The surface covered by this binder was largely helical, with exposed hydrophobic and aromatic side chains lying among charged and polar ones. It belonged to a putative nephrocystin from leotiomyceta, and the sequence used may be a single domain of that protein.

Target sequence: MHAIVQLATRKWLEDNSKLERWKQQFVSNLRAAFPTGEYKNWAACQALYAHAKAAIGQQPKDELLIAEWATVLYRAAWFAERIGNITNAKILATKAMKARKKVLGQEDKDTLWSVAMVRLSYKLGGQWDDAEKLFVQVMETRKMKLGADHPDTLTSMANLASTYRNQGRWDDAEKLFVQVMETSKTKLGADHPSTLTSMANLAFTWKAQGRSVEAILLLK

The binder was a 65-residue minibinder with two helices.

Starting sequence: YELTEKEREAADVFFSAHAVVDFEELKVMEDAIDDDDLEAREEALERLNQESAALVRRFRAKLAQ

Here is the predicted structure of the unmutated complex.
Amino acid sequence: MHAIVQLATRKWLEDNSKLERWKQQFVSNLRAAFPTGEYKNWAACQALYAHAKAAIGQQPKDELLIAEWATVLYRAAWFAERIGNITNAKILATKAMKARKKVLGQEDKDTLWSVAMVRLSYKLGGQWDDAEKLFVQVMETRKMKLGADHPDTLTSMANLASTYRNQGRWDDAEKLFVQVMETSKTKLGADHPSTLTSMANLAFTWKAQGRSVEAILLLK
Amino acid sequence: YELTEKEREAADVFFSAHAVVDFEELKVMEDAIDDDDLEAREEALERLNQESAALVRRFRAKLAQ
Repeated sequence: MHAIVQLATRKWLEDNSKLERWKQQFVSNLRAAFPTGEYKNWAACQALYAHAKAAIGQQPKDELLIAEWATVLYRAAWFAERIGNITNAKILATKAMKARKKVLGQEDKDTLWSVAMVRLSYKLGGQWDDAEKLFVQVMETRKMKLGADHPDTLTSMANLASTYRNQGRWDDAEKLFVQVMETSKTKLGADHPSTLTSMANLAFTWKAQGRSVEAILLLK
Repeated sequence: YELTEKEREAADVFFSAHAVVDFEELKVMEDAIDDDDLEAREEALERLNQESAALVRRFRAKLAQ
């Protein structure tokens, strides 16, 4: 507590070399102190939460410390989600994900945990209902103007299907992805990017339903 | 049908990577439905579609090794 609190109140650190050193110490201390968002840790999370929010603007330049910074933001996002502060959870998790993607890679386990936290925050914030409204409007307009089999219409149908999947509406998502996949295969070919994309999305939908073997066989 | 270790590993990589693509799709969709921005967003979604197709090709290539 001692170093973090005192560093947070010192606006006079204007020199870039002193500022970077302060950021490094601030991030290191906060990473060591900020626990996971489990209930047993909530008192500690609450005590440090304002410091973790202040860390949003204090990304260090050193890549190893960027990963530590992202962990602080991730754990703060976890706590924010648990106490129902979905707006802050989304902000914190998104910044953690972007930082982890850059320094750890897109497929890293920690990056994927940040992605999961962001998706949970969007689900709890109702963002998928807003996306549904958008994609229904776009899809209906394109059906009228371009036809049901047009590639742009198929893209709109796939985006709506993805929205249904993220809402947990697995049957609705599956119906649309199967329709897109079959139409794309017939119209564009089995190896066309649109066909492969719809196969990937259908496989992802099936995996979410516990149908992993079917998903893998589809992709092969 | 029982999955091989190779199939399980390739599938874990594929599904983990595709979750990131799905999240970037949501980011493209969060902006307001203003006229000019919709067309730029659809271009960005097409790029993500190409990434998704590439993940299928990588999955298949991994299994072929």

All structures and binding effects described here were predicted by computation, and none was measured.

Trial 1 changed Phe14 to Gly and Ala17 to Leu in the binder's first helix. The modelled interface deteriorated sharply, and the edits were dropped. Phe14 had rested on target Ala200 and Leu219, and Ala17 on target Glu107, but the variant could not be placed reliably. Glycine removes the ring and tends to destabilize helices, a plausible cause, although the leucine may have contributed.

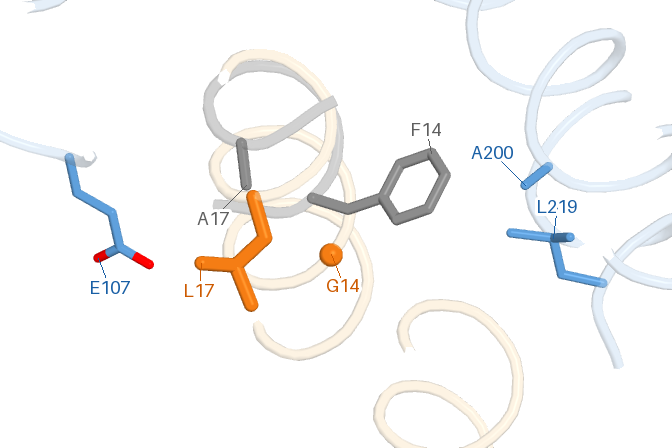
Phe14 to Gly and Ala17 to Leu, with old side chains in gray, new ones in orange, and target Glu107, Ala200 and Leu219 in blue. Each close-up shows one of several predicted models, with close polar atoms joined by dashes; the text follows the consensus of the predictions, so the two can differ.

Trial 2 changed Asn49 to Tyr and Arg60 to Ile in the second helix, for a large predicted loss. Asn49 had made a backbone hydrogen bond with target Thr197, and Arg60 had bonded to the backbone of target Leu219. An isoleucine side chain cannot donate that bond, and tyrosine may have been too bulky, but no dependable pose emerged. The starting design stayed.

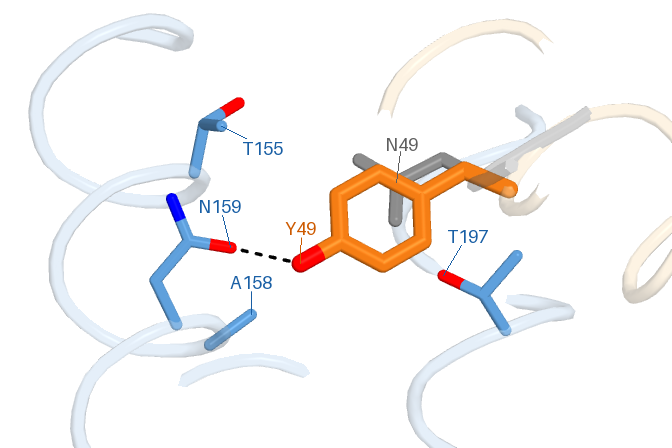
Asn49 to Tyr, with target Thr155, Asn159 and Thr197.

In trial 3, Phe23 to Ser and Leu26 to Ala improved the modelled interface. In the first helix, Phe23 had packed against target Met97, Val118 and Tyr122, and Leu26 against target Tyr122 and Trp128. Ser23 only grazed target Trp42 and Arg82, and Ala26 target Trp128. Lost packing does not explain a gain, but smaller side chains may have let the helix settle differently. This became the best design so far.

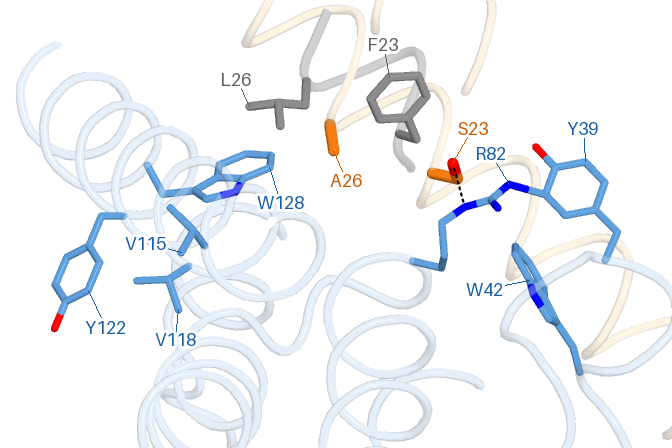
Phe23 to Ser and Leu26 to Ala, with target Trp42, Arg82, Tyr122 and Trp128.

Trial 4, Glu30 to Tyr with Val56 to Ile, underperformed the best design so far in silico and was set aside. Glu30 had formed a salt bridge with target Lys123, whereas Tyr30 hydrogen-bonded to target Asp152. Ile56 kept valine's contacts and added target Met199. The binder shifted, however, losing contacts with target Phe204, Arg165 and Trp128, which may have outweighed the additions.

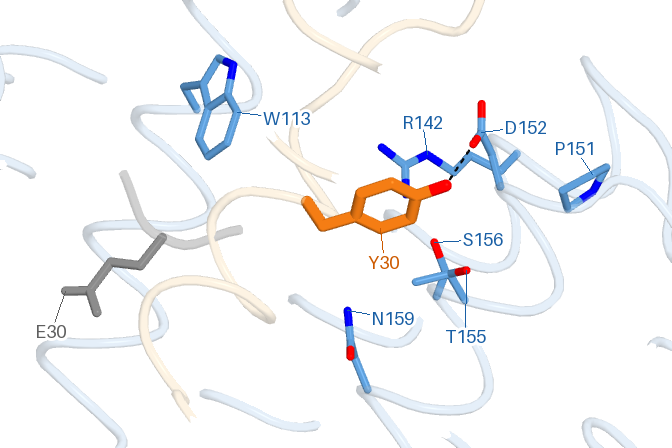
Glu30 to Tyr near target Asp152 and Thr155, with the old binder laid onto the new pose.

Trial 5 changed Leu38 to Ala and Val56 to Gln, and the modelled interaction got much weaker. Ala38 lost leucine's contact with target Val138. Val56 had sat against target Leu196, Ala200 and Leu219; Gln56 bonded to the backbone of Leu219 but left Ala200. A polar amide probably suited this hydrophobic patch poorly, though its effect was not isolated. Neither edit was kept.

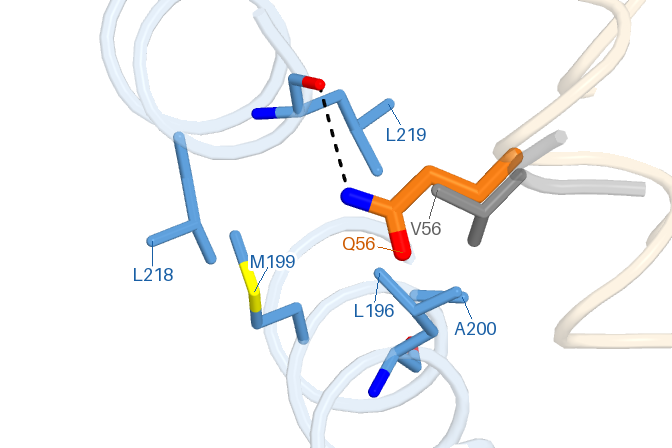
Val56 to Gln among target Leu196, Ala200 and Leu219.

Phe15 to Leu and Ala19 to Thr, in trial 6, were expected to hurt considerably and were discarded. Phe15 had spanned target Ala203, Phe204 and Lys207, and leucine no longer reached Ala203. Binder position 19 moved from target Phe204 to target Trp42 and Phe79. Both edits thus disturbed packing around Phe204, which may favor an aromatic ring with a small neighbor.

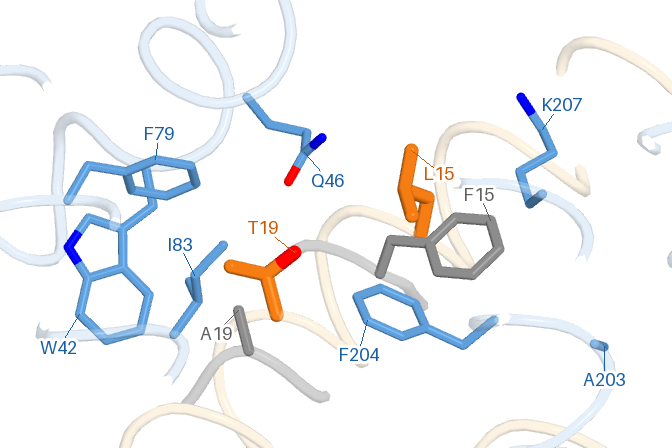
Phe15 to Leu and Ala19 to Thr, with target Trp42, Phe79, Ala203, Phe204 and Lys207.

Trial 7 paired Glu25 to Ser with Ala53 to Trp, giving a predicted loss. Ser25 gave up the salt bridge to target Arg165 and only brushed target Trp128. Trp53 retained alanine's contacts with target Pro193 and Leu196 and added Thr197. Despite the extra contact, the indole may have crowded a close approach between helices. The pair was dropped.

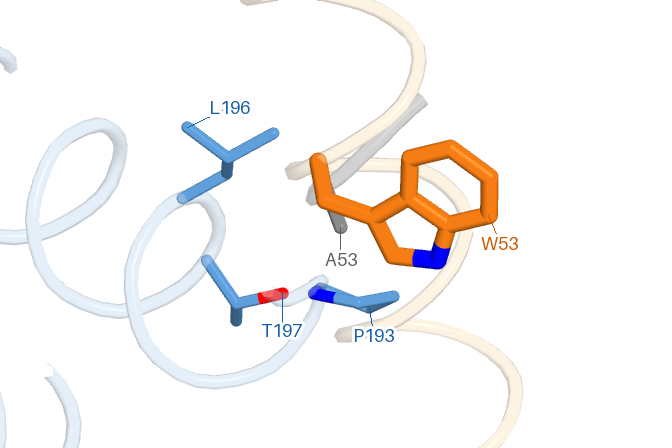
Ala53 to Trp beside target Pro193, Leu196 and Thr197.

Trial 8, Ile33 to Thr and Leu38 to Met, left the modelled interface about as good as before and was not adopted. Thr33 lost isoleucine's contact with target Gln127, while Met38 exchanged target Val138 for Leu134 and Phe135. Gains and losses may simply have balanced.

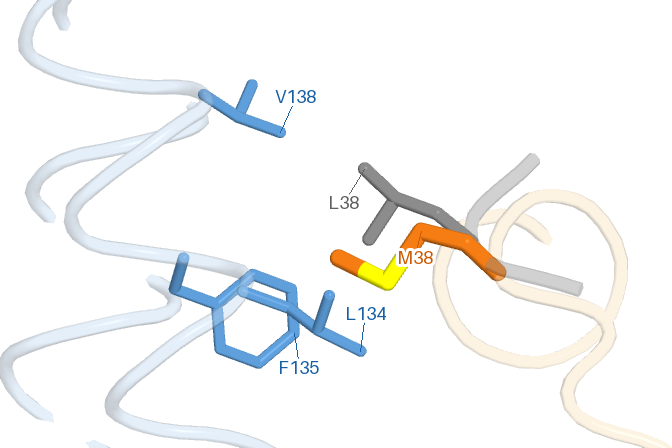
Leu38 to Met, with target Leu134, Phe135 and Val138.

With Arg41 to Tyr and Ala53 to Met in trial 9, the modelled interaction weakened. Arg41 had scarcely reached the target, whereas Tyr41 lay against target Trp128, Ala131 and Phe135 and hydrogen-bonded to Thr163. Met53 kept alanine's partners. Elsewhere, binder Asp22, Glu25 and Met29 lost contacts, so new packing by the second helix may have come at the expense of the first. Neither edit went forward.

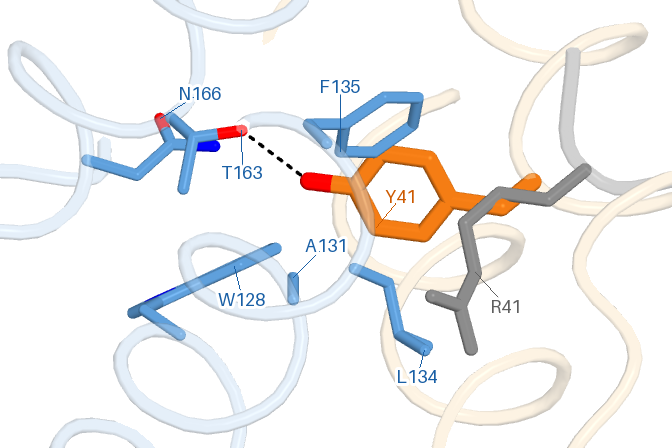
Arg41 to Tyr, with target Trp128, Ala131, Phe135 and Thr163.

Trial 10 changed Glu25 to Thr and Met29 to Leu, and outperformed the best design so far in silico. Thr25 lost the salt bridge to target Arg165 and had no stable partner. Leu29 stayed on target Trp128 and Phe135 while exchanging Ala131 for Ser162. Branched, less flexible leucine may have fitted this aromatic patch better than methionine. Both edits were kept, and the dispensable salt bridge cast suspicion on the tryptophan in trial 7.

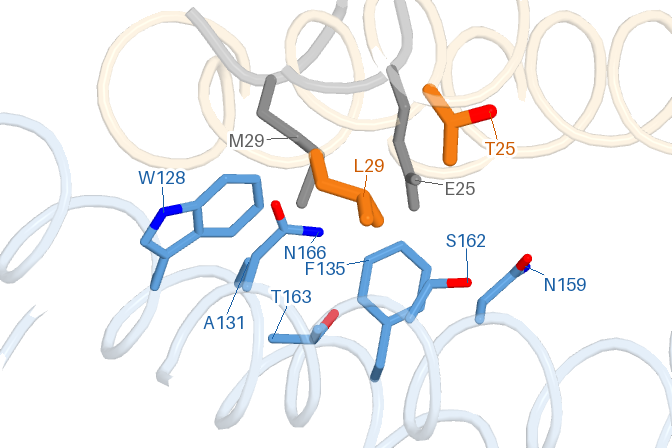
Met29 to Leu and Glu25 to Thr, with target Trp128, Phe135 and Ser162.

Trial 11, Glu30 to Leu with Ser52 to Ala, brought a predicted gain and became the best design so far. Leu30 touched target Gln127 and Trp128, as glutamate had by then, but placed no charge against the ring. Ala52 loosened serine's contact with target Thr197, while binder His18 gained a hydrogen bond to target Asn201 and binder Val20 met target Tyr39. Either easier burial of leucine or alanine's preference for helices could have helped.

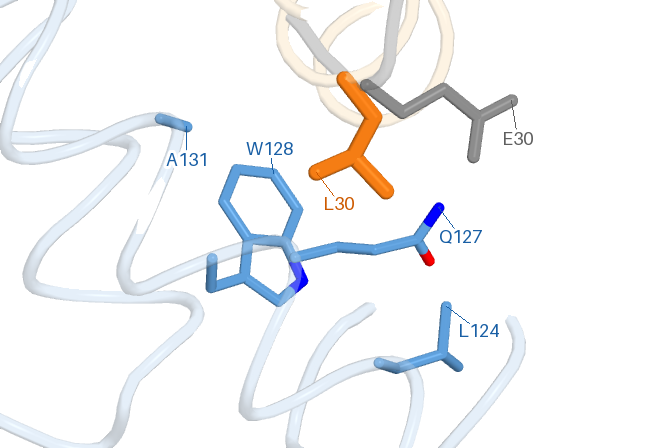
Glu30 to Leu beside target Leu124, Gln127 and Trp128.

In trial 12, Phe14 to Leu and Leu38 to Gln made the modelled interface deteriorate and were rejected. Neither new side chain held a lasting contact: Leu14 lost target Ala200 and Leu219, and Gln38 lost target Val138. Consistent with trial 1, position 14 seemed to need the reach of the ring as well as its hydrophobicity.

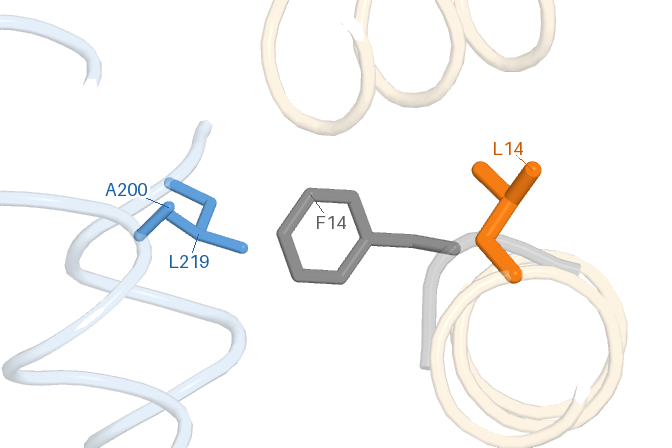
Phe14 to Leu, with target Ala200 and Leu219.

Trial 13 changed Ala26 to Val and Ala53 to Val, and the predicted loss was large. Val26 still touched target Trp128, and Val53 target Pro193 and Leu196, but binder His18 lost target Asn201 and binder Leu38 lost target Val138. Valine is wider than alanine and less suited to helices, so it may have pushed the surfaces apart. Both alanines were retained.

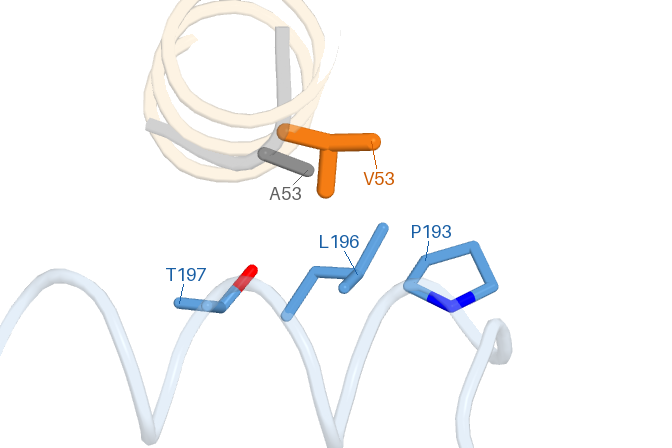
Ala53 to Val against target Pro193, Leu196 and Thr197.

Trial 14 combined Glu7 to Arg with Ala53 to Leu and underperformed badly in silico. No trustworthy pose was found, and the edits were dropped. Glu7 had formed a salt bridge with target Lys220, which arginine would be expected to repel. Leucine also added bulk where alanine had met target Pro193 and Leu196. Either could have been responsible.

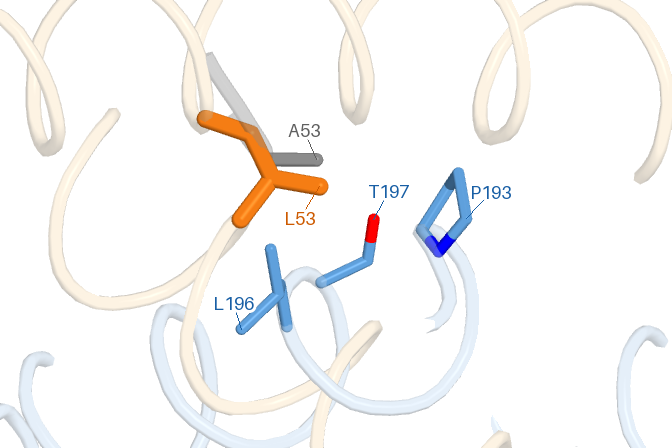
Ala53 to Leu near target Pro193, Leu196 and Thr197, with the variant laid onto the earlier design's pose.

Trial 15 restored two starting residues, Ser23 to Phe and Leu30 to Glu, and the modelled interaction became far weaker. Phe23 touched target Arg82 but lacked serine's hydrogen bond to its backbone and the contact with target Trp42. Glu30 left target Gln127 and Trp128 for a salt bridge with Lys123, which apparently did not compensate. This agreed with trials 3 and 11, and Ser23 and Leu30 stayed.

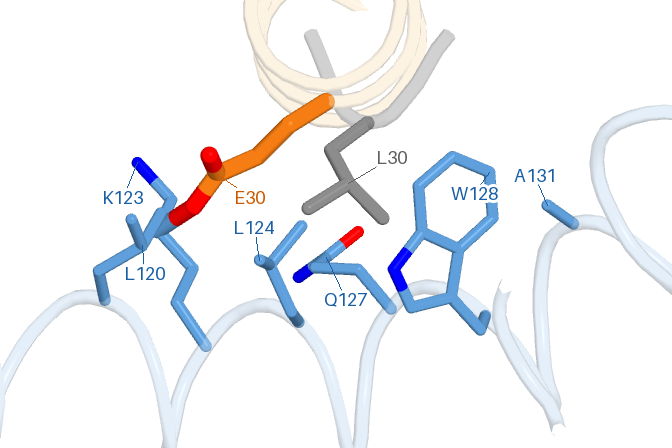
Leu30 to Glu, with target Lys123, Gln127 and Trp128.

Tyr1 to Gln and Leu38 to Glu, in trial 16, made no appreciable predicted difference and were not kept. In the binder's opening loop, Tyr1 had lain on target Val213 and Leu217, while glutamine only skimmed Val213. Glu38 replaced packing on target Val138 with a salt bridge to Arg142. Both positions may have been tolerant, or their effects may have cancelled.

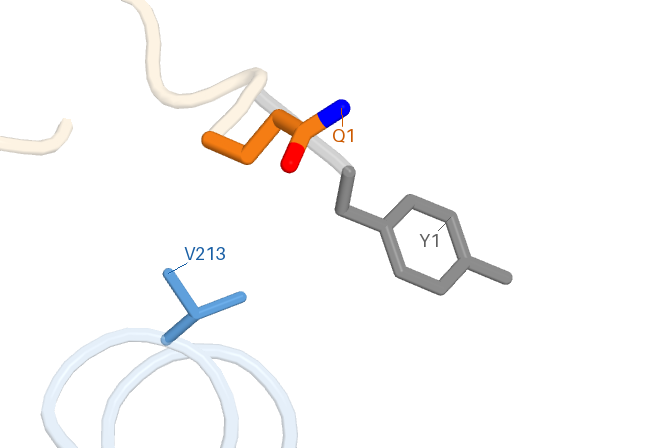
Tyr1 to Gln near target Val213, with the old binder laid onto the new pose.

Trial 17, Tyr1 to Pro with His18 to Tyr, roughly matched the best design so far in silico without replacing it. Pro1 made only glancing contact with target Val213 and Leu217. Tyr18 reproduced histidine's packing on target Ala200, Asn201 and Phe204 and its hydrogen bond to Asn201, suggesting that either polar ring could serve.

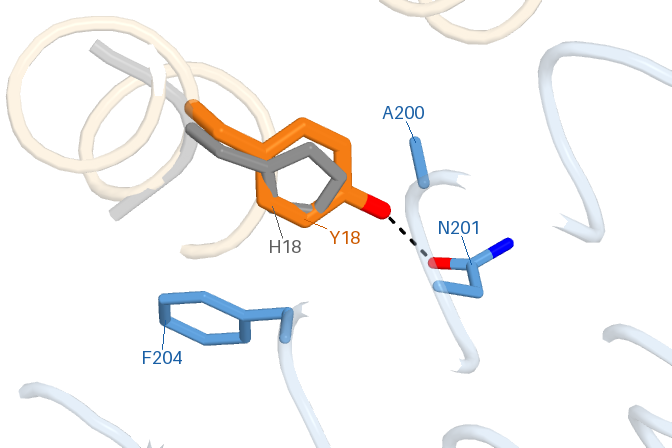
His18 to Tyr, with target Ala200, Asn201 and Phe204.

Trial 18 changed Ala19 to Met and Phe59 to Glu, a pair expected to hurt severely and not retained. Ala19 had sat against target Phe204, and Phe59 against target Leu219 and Lys220. Methionine may have been too long, or glutamate too polar to cover the leucine, but the variant's placement was too uncertain to tell.

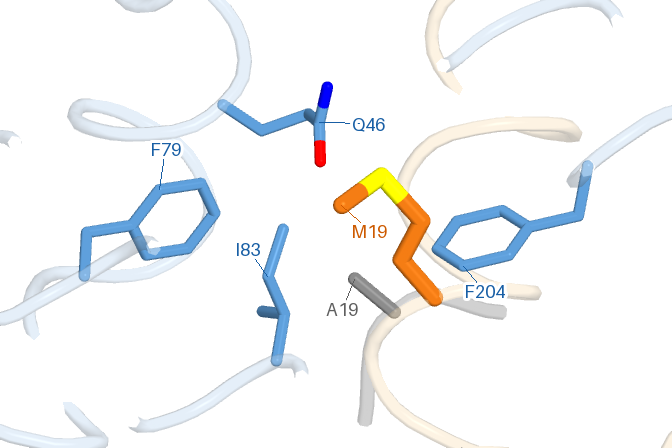
Ala19 to Met near target Phe79, Ile83 and Phe204, with the variant laid onto the earlier design's pose.

The best design overall came from trial 11 and far outperformed the start in silico. It carried Phe23 to Ser, Glu25 to Thr, Leu26 to Ala, Met29 to Leu, Glu30 to Leu and Ser52 to Ala.

Final sequence: YELTEKEREAADVFFSAHAVVDSETAKVLLDAIDDDDLEAREEALERLNQEAAALVRRFRAKLAQ

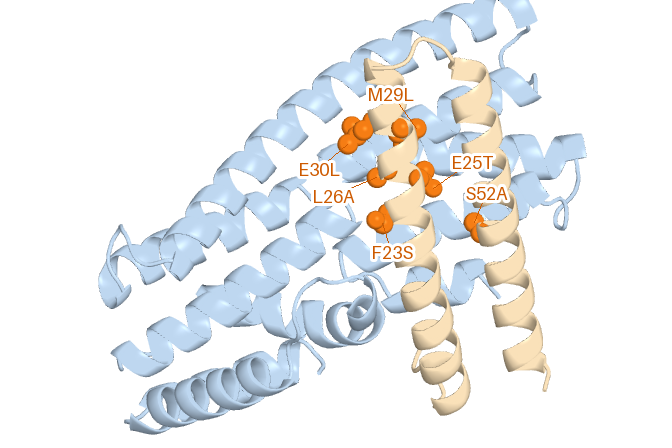
The final complex, with the target in pale blue, the binder in pale orange, and side chains that differ from the start as orange spheres.

Because edits came in pairs, preferences at single positions remained inferences. The predictions favored a hydrophobic core of binder Phe14, Phe15, Val56 and Phe59 over target Leu196, Ala200, Phe204 and Leu219, with a hydrogen-bonding ring at binder position 18 facing target Asn201. Around target Trp128, they favored leucines at binder positions 29 and 30. Small side chains were preferred elsewhere in the binder: serine at 23 and alanine at 19, 26 and 53. The favored design also kept polar links from binder Glu7, Asn49 and Arg60 to target Lys220, Thr197 and Leu219, respectively, while binder positions 1 and 38 appeared more forgiving.

The predictions argued against removing the core phenylalanines, making position 56 polar, reversing the charge at 7, or enlarging the small residues, particularly Ala53, where every larger replacement accompanied a predicted loss. On this surface, an added contact or salt bridge was no assurance of a predicted gain when it disturbed the packing already in place.